Substitutions in a nanobody against a CENP-V/GFA domain protein

The target, a eukaryotic CENP-V/GFA domain-containing protein: MTTSIPDTPTFIPPNNSLTHDGWSNEDEATATCFCGKVQIVFPLKSPGLANTFLCNCTDCRKVTASMFATNFTTRDSHTRFSRGEDHLTLFVQDQTTTTGKNMINGFCKTCGTLMYRKSEGFEGMKFLRVGTVDDFKLHDTVLKPQHEQFVGCRVGWWSGVDDAKKYEKMME

The starting nanobody: EVQLVESGGGLVQAGGSLRLSCVASGIDIEDSVIAWYRQPPGNERDWVATINVDGTSYADSVKGRFTVSRDNAKNTLYLQMNSLEPEDTATYYCWDFWNFIWGQGTLVTVSS

The site combined strands bearing the target's Asn51, Arg75, Met125, His147 and Tyr167 with a loop from Glu120 to Gly124 and a tail containing Met171. The nanobody's CDR1 and CDR3 lay mostly against the strands, CDR2 met the loop, and the framework reached the tail and the target's Lys101. Residues are numbered sequentially along each chain, not by an antibody scheme.

All structures and outcomes here were computed, and none was measured in a laboratory. Each variant was made from and compared with the baseline, the best design up to that point.

Changing valine 33 to isoleucine in CDR1 was predicted to destabilize the complex severely. Val33 had rested against the target's Met125, and the variant could not be placed reliably. The space there may have been too tight for an extra carbon. The starting design remained the baseline.

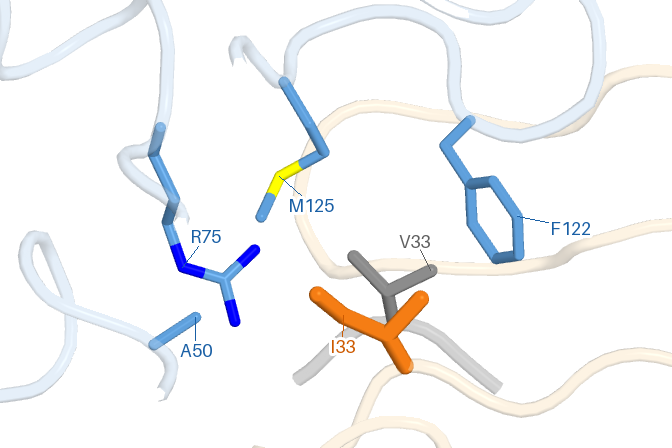
Valine 33 to isoleucine near the target's Phe122 and Met125, with the old side chain gray, the new one orange and target residues blue. The close-ups each come from a single predicted structure, whose polar contacts are dashed; some don't hold up in repeat predictions, and the text doesn't count them.

With phenylalanine 100 changed to tryptophan in CDR3, predicted affinity fell sharply. Phe100 had fitted against the target's Asn51, His147 and Tyr167, whereas the variant had no dependable modelled position. The larger ring probably did not fit, and it was discarded.

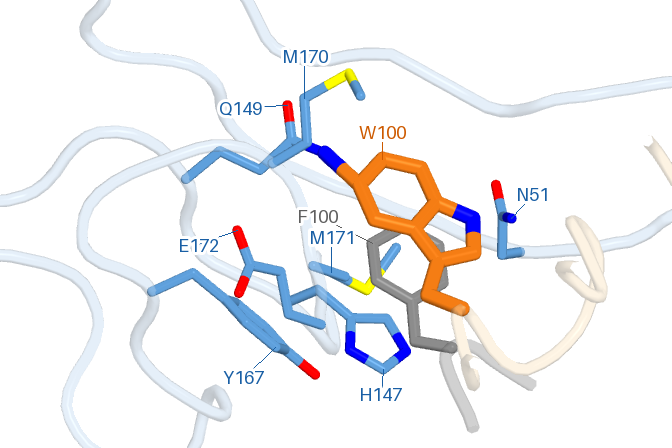
Phenylalanine 100 to tryptophan beside the target's Asn51, His147 and Tyr167.

Two CDR2 substitutions, glycine 55 to isoleucine and serine 57 to threonine, together raised predicted affinity. Gly55 had made no lasting contact, but Ile55 lay against the target's Glu123. Ser57 had simply touched the target's Gly121, while Thr57 hydrogen-bonded to its backbone and also met Glu123. The nanobody's Asn52 gained a hydrogen bond to the target's Arg75. Fuller coverage of the loop plausibly helped, though neither substitution could be credited alone. Both entered the baseline.

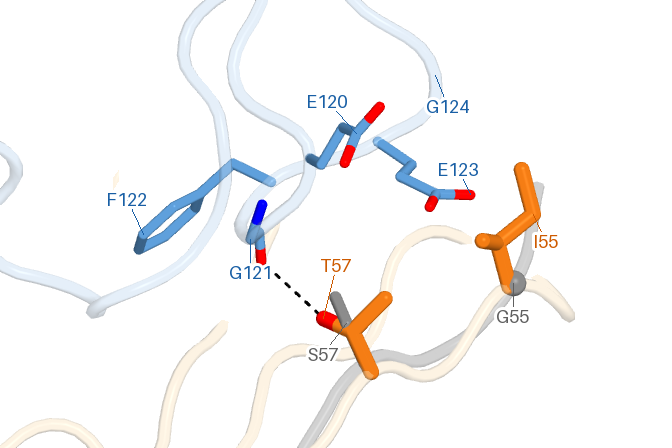
Glycine 55 to isoleucine and serine 57 to threonine along the target's Glu120 to Gly124.

Substituting tryptophan 98 to asparagine in CDR3 was predicted to stabilize the complex. Trp98 had hydrogen-bonded to the backbone of the target's Pro47 and contacted Ala50, Thr73, Arg75 and Met125. Asn98 kept only Ala50, but the neighboring Phe97 gained packing with the target's Asn51 and Phe122. Removing a bulky ring may have let CDR3 settle better despite the lost contacts. Asn98 was carried forward.

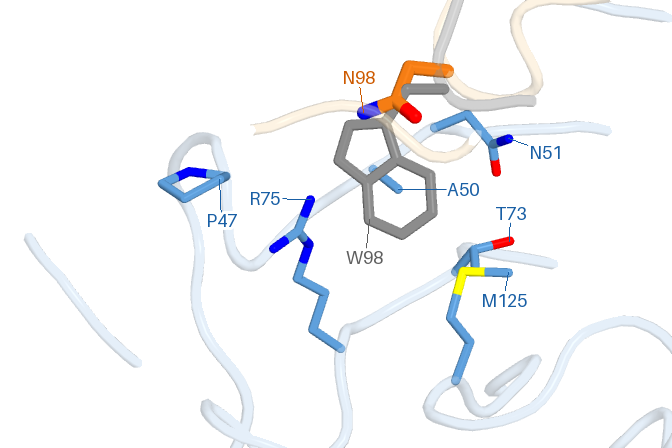
Tryptophan 98 to asparagine among the target's Pro47, Ala50, Thr73, Arg75 and Met125.

Phenylalanine 100 to tyrosine caused a large fall in predicted affinity. In this baseline, Phe100 touched the target's Asn51, Phe53, His147, Gln149 and Tyr167. Adding just a hydroxyl left the binding arrangement uncertain, suggesting that the recess had no room or no partner for that group. Phenylalanine stayed.

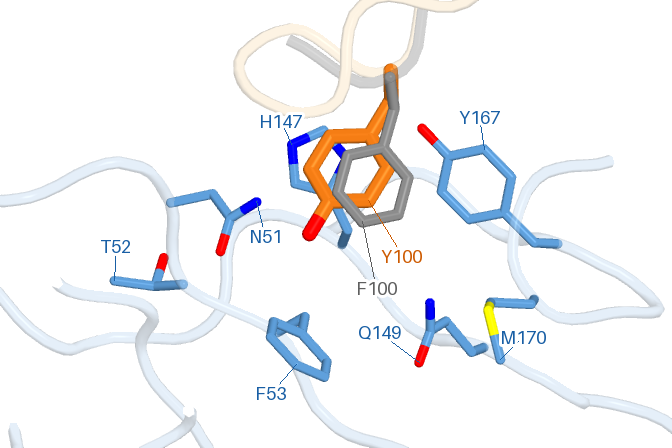
Phenylalanine 100 to tyrosine, overlaid on the baseline pose, near the target's Phe53, His147, Gln149 and Tyr167.

Predicted affinity rose when serine 32 was changed to asparagine in CDR1. Both residues only grazed the target's Arg75, so the contacts did not explain the result. Asn32 joined the baseline.

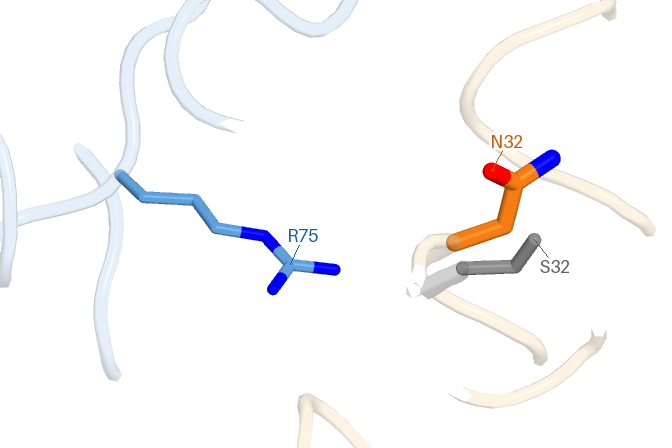
Serine 32 to asparagine near the target's Arg75.

Changing phenylalanine 97 to leucine in CDR3 left predicted affinity about the same. Leu97 kept the backbone hydrogen bond to the target's Asn51 but lost the ring's packing with Asn51, Thr73, Met125 and Phe127. Adjustments elsewhere may have compensated, including new contact between the nanobody's Phe100 and Asn51. The baseline kept Phe97.

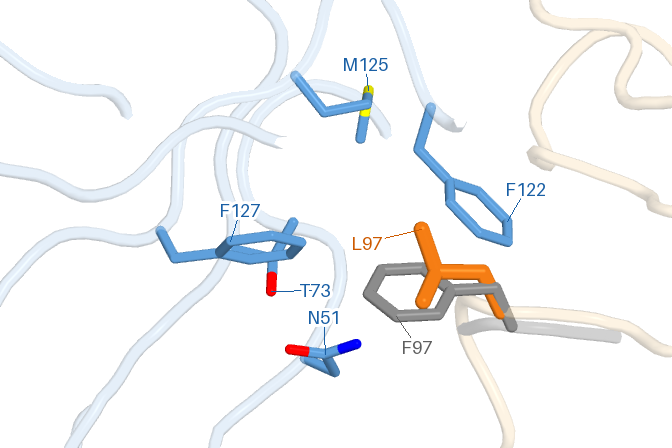
Phenylalanine 97 to leucine among the target's Asn51, Thr73, Met125 and Phe127.

The CDR2 substitution valine 53 to glutamate was predicted to stabilize the complex. Val53 had scarcely reached the target's Arg75. Glu53 lay along that arginine, formed a salt bridge with it and hydrogen-bonded to the target's Ser77. The backbone of the nanobody's Glu30 also gained a hydrogen bond to Arg75. A longer, negatively charged side chain apparently suited this positive, polar patch, and the variant became the baseline.

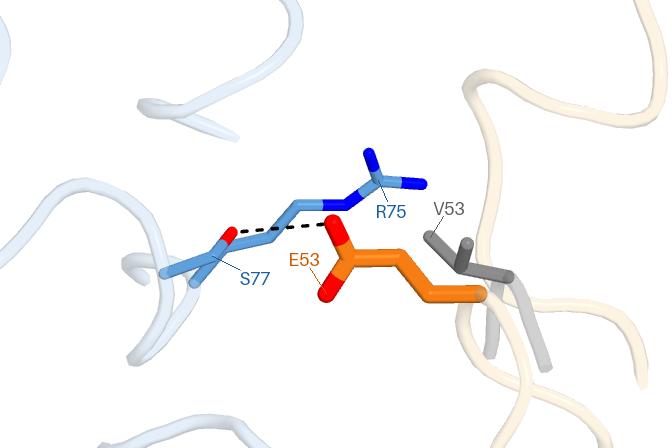
Valine 53 to glutamate beside the target's Arg75 and Ser77.

Combining threonine 57 to glutamate with phenylalanine 97 to tyrosine lowered predicted affinity. Tyr97 preserved the ring's contacts and added a hydrogen bond to the target's Thr73. Glu57 lost the hydrogen bond to the target's Gly121 and brought a negative charge close to Glu123, while the nanobody's Tyr58 lost its backbone bond to the target's Lys101. Repulsion was a plausible cause, but the substitutions were not tested separately. Neither was kept.

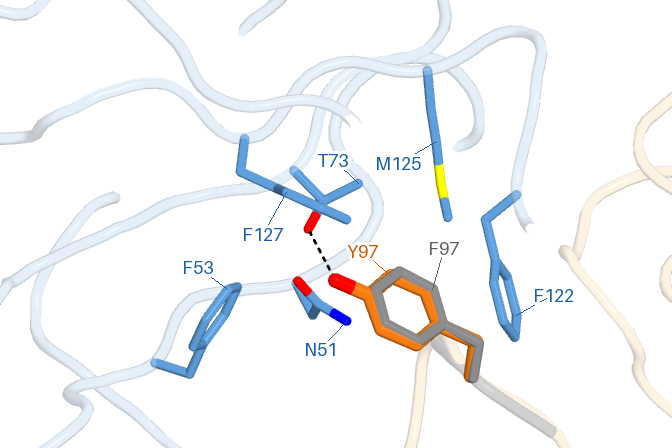
Phenylalanine 97 to tyrosine near the target's Asn51, Thr73, Met125 and Phe127.

Threonine 50 to valine in CDR2, together with phenylalanine 100 to threonine, was predicted to destabilize the complex greatly. Val50 still touched the target's Phe122 but lacked the hydroxyl that had bonded to the Gly121 backbone, and the nanobody's Thr57 lost its bond there too. Thr100 kept contact with the target's His147, hydrogen-bonded to Tyr167 and reached Met171, but no longer met Gln149. Weaker anchoring of the loop, loss of the ring, or both could have been responsible. The pair was dropped.

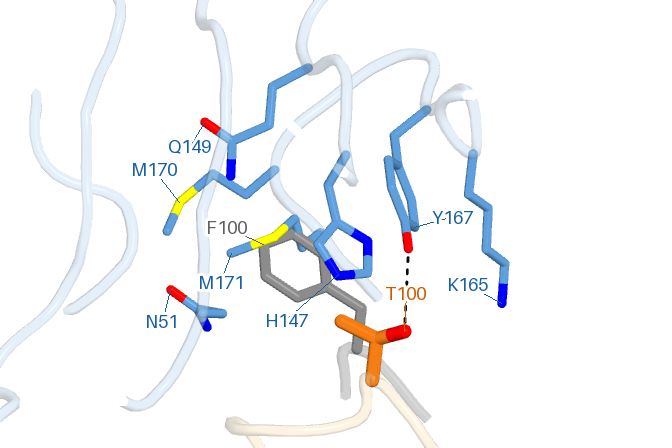
Phenylalanine 100 to threonine near the target's His147, Gln149, Tyr167 and Met171.

Predicted affinity fell steeply with phenylalanine 100 to arginine. Arg100 made no consistent contact in place of the ring's packing with the target's His147, Gln149 and Tyr167. The nanobody shifted position, and its Glu44 lost a salt bridge to the target's Lys169. A flexible, charged chain seemed a poor replacement for a flat ring, and the baseline stood.

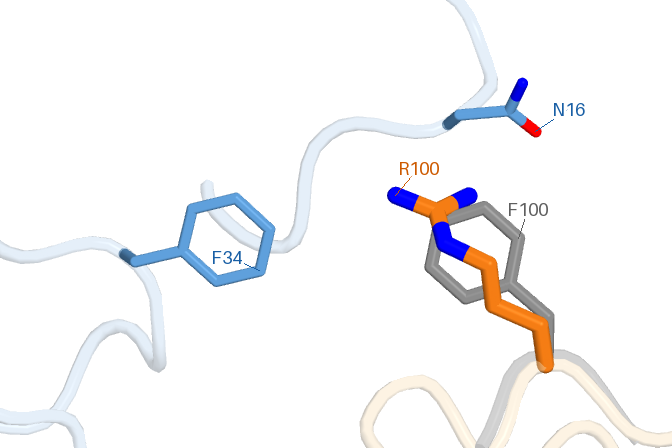
Phenylalanine 100 to arginine, with the earlier nanobody overlaid on the variant's pose and the target's Asn16 and Phe34 drawn.

Tryptophan 95 to methionine in CDR3 had little effect on predicted affinity. Met95 retained contact with the target's Met171 but not Phe122. The nanobody's Phe97 and Phe100 now also touched Met171, perhaps making up for the missing bulk. Trp95 was retained.

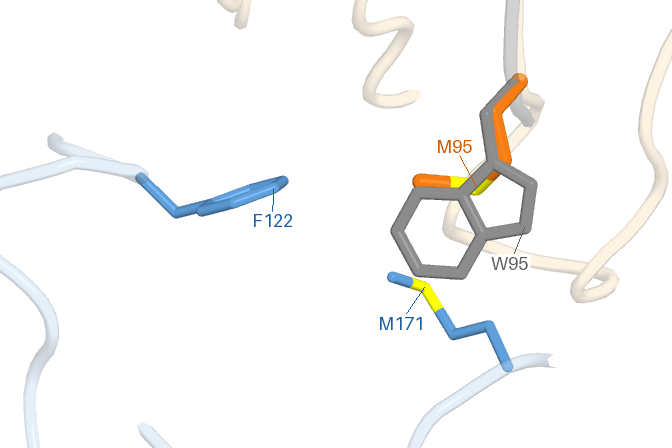
Tryptophan 95 to methionine beside the target's Phe122 and Met171.

A variant carrying aspartate 31 to glutamate in CDR1 and phenylalanine 100 to lysine was predicted to destabilize the complex markedly. Asp31 had touched the target's Pro47 and bonded through its backbone to Arg75, and Phe100 had lain against His147, Gln149 and Tyr167. No trustworthy arrangement emerged for the variant. The other results at position 100 made lysine the likelier cause, although Glu31 could not be cleared. Both were discarded.

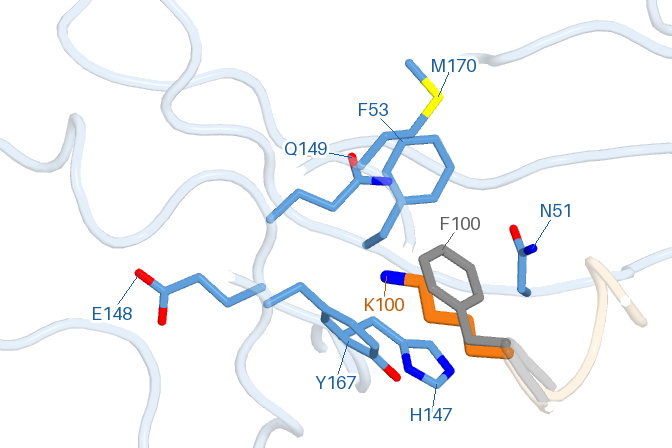
Phenylalanine 100 to lysine, overlaid on the baseline pose, near the target's His147, Gln149 and Tyr167.

With threonine 57 changed to asparagine, predicted affinity was essentially unchanged. Asn57 exchanged the hydrogen bond to the target's Gly121 for bonds to the backbone of Glu120 and Glu123. The loop apparently accepted either neutral polar side chain, and Thr57 stayed.

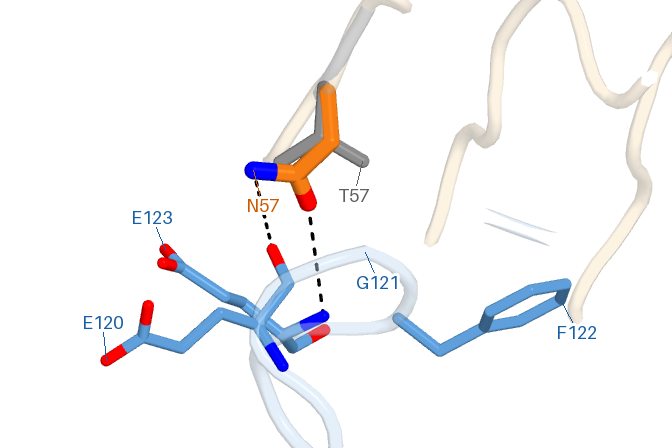
Threonine 57 to asparagine along the target's Glu120 to Glu123.

Changing glutamate 53 to serine lowered predicted affinity. Ser53 only brushed the target's Arg75, losing both the salt bridge and the hydrogen bond to Ser77. As with valine, a short, uncharged side chain seemed unable to engage this patch. Glu53 remained.

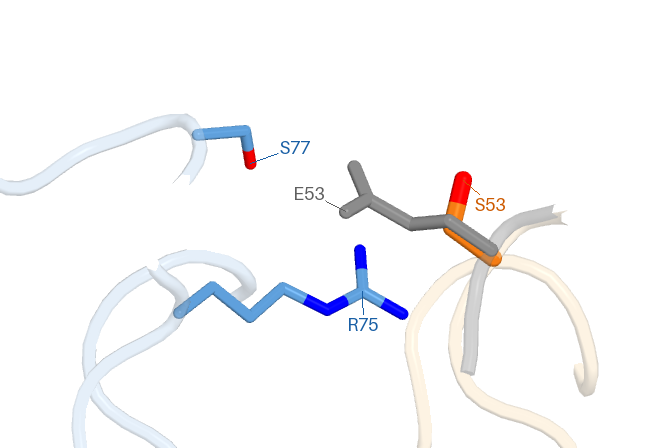
Glutamate 53 to serine beside the target's Arg75 and Ser77.

The best design carried Asn32, Glu53, Ile55, Thr57 and Asn98. Its interface was modelled with confidence, and its predicted affinity was far above that of the starting nanobody.

The final sequence: EVQLVESGGGLVQAGGSLRLSCVASGIDIEDNVIAWYRQPPGNERDWVATINEDITTYADSVKGRFTVSRDNAKNTLYLQMNSLEPEDTATYYCWDFNNFIWGQGTLVTVSS

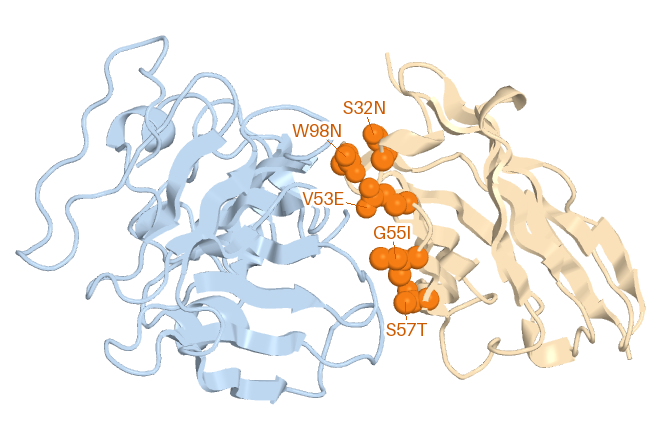
The final complex, with the target pale blue, the nanobody pale orange and the side chains that differ from the start as orange spheres.

Against this target, the predictions favored keeping the nanobody's Phe100 on the target's His147, Gln149 and Tyr167, and its Val33 on Met125. Every variant that altered either fared far worse, even with the addition of a single hydroxyl or carbon. They favored glutamate at position 53 to engage the target's Arg75 and Ser77. Along the target's Glu120 to Gly124 loop, the preferred arrangement had neutral hydrogen-bond donors at nanobody positions 50 and 57, with Ile55 against Glu123, although the evidence for positions 50 and 55 came only from paired substitutions. Asparagine was preferred to tryptophan at 98 and to serine at 32, while 95 and 97 tolerated smaller hydrophobic residues. The predictions argued against added bulk at 33, larger rings or positive charge at 100, short neutral side chains at 53 and, less certainly, a negative charge facing the target's Glu123.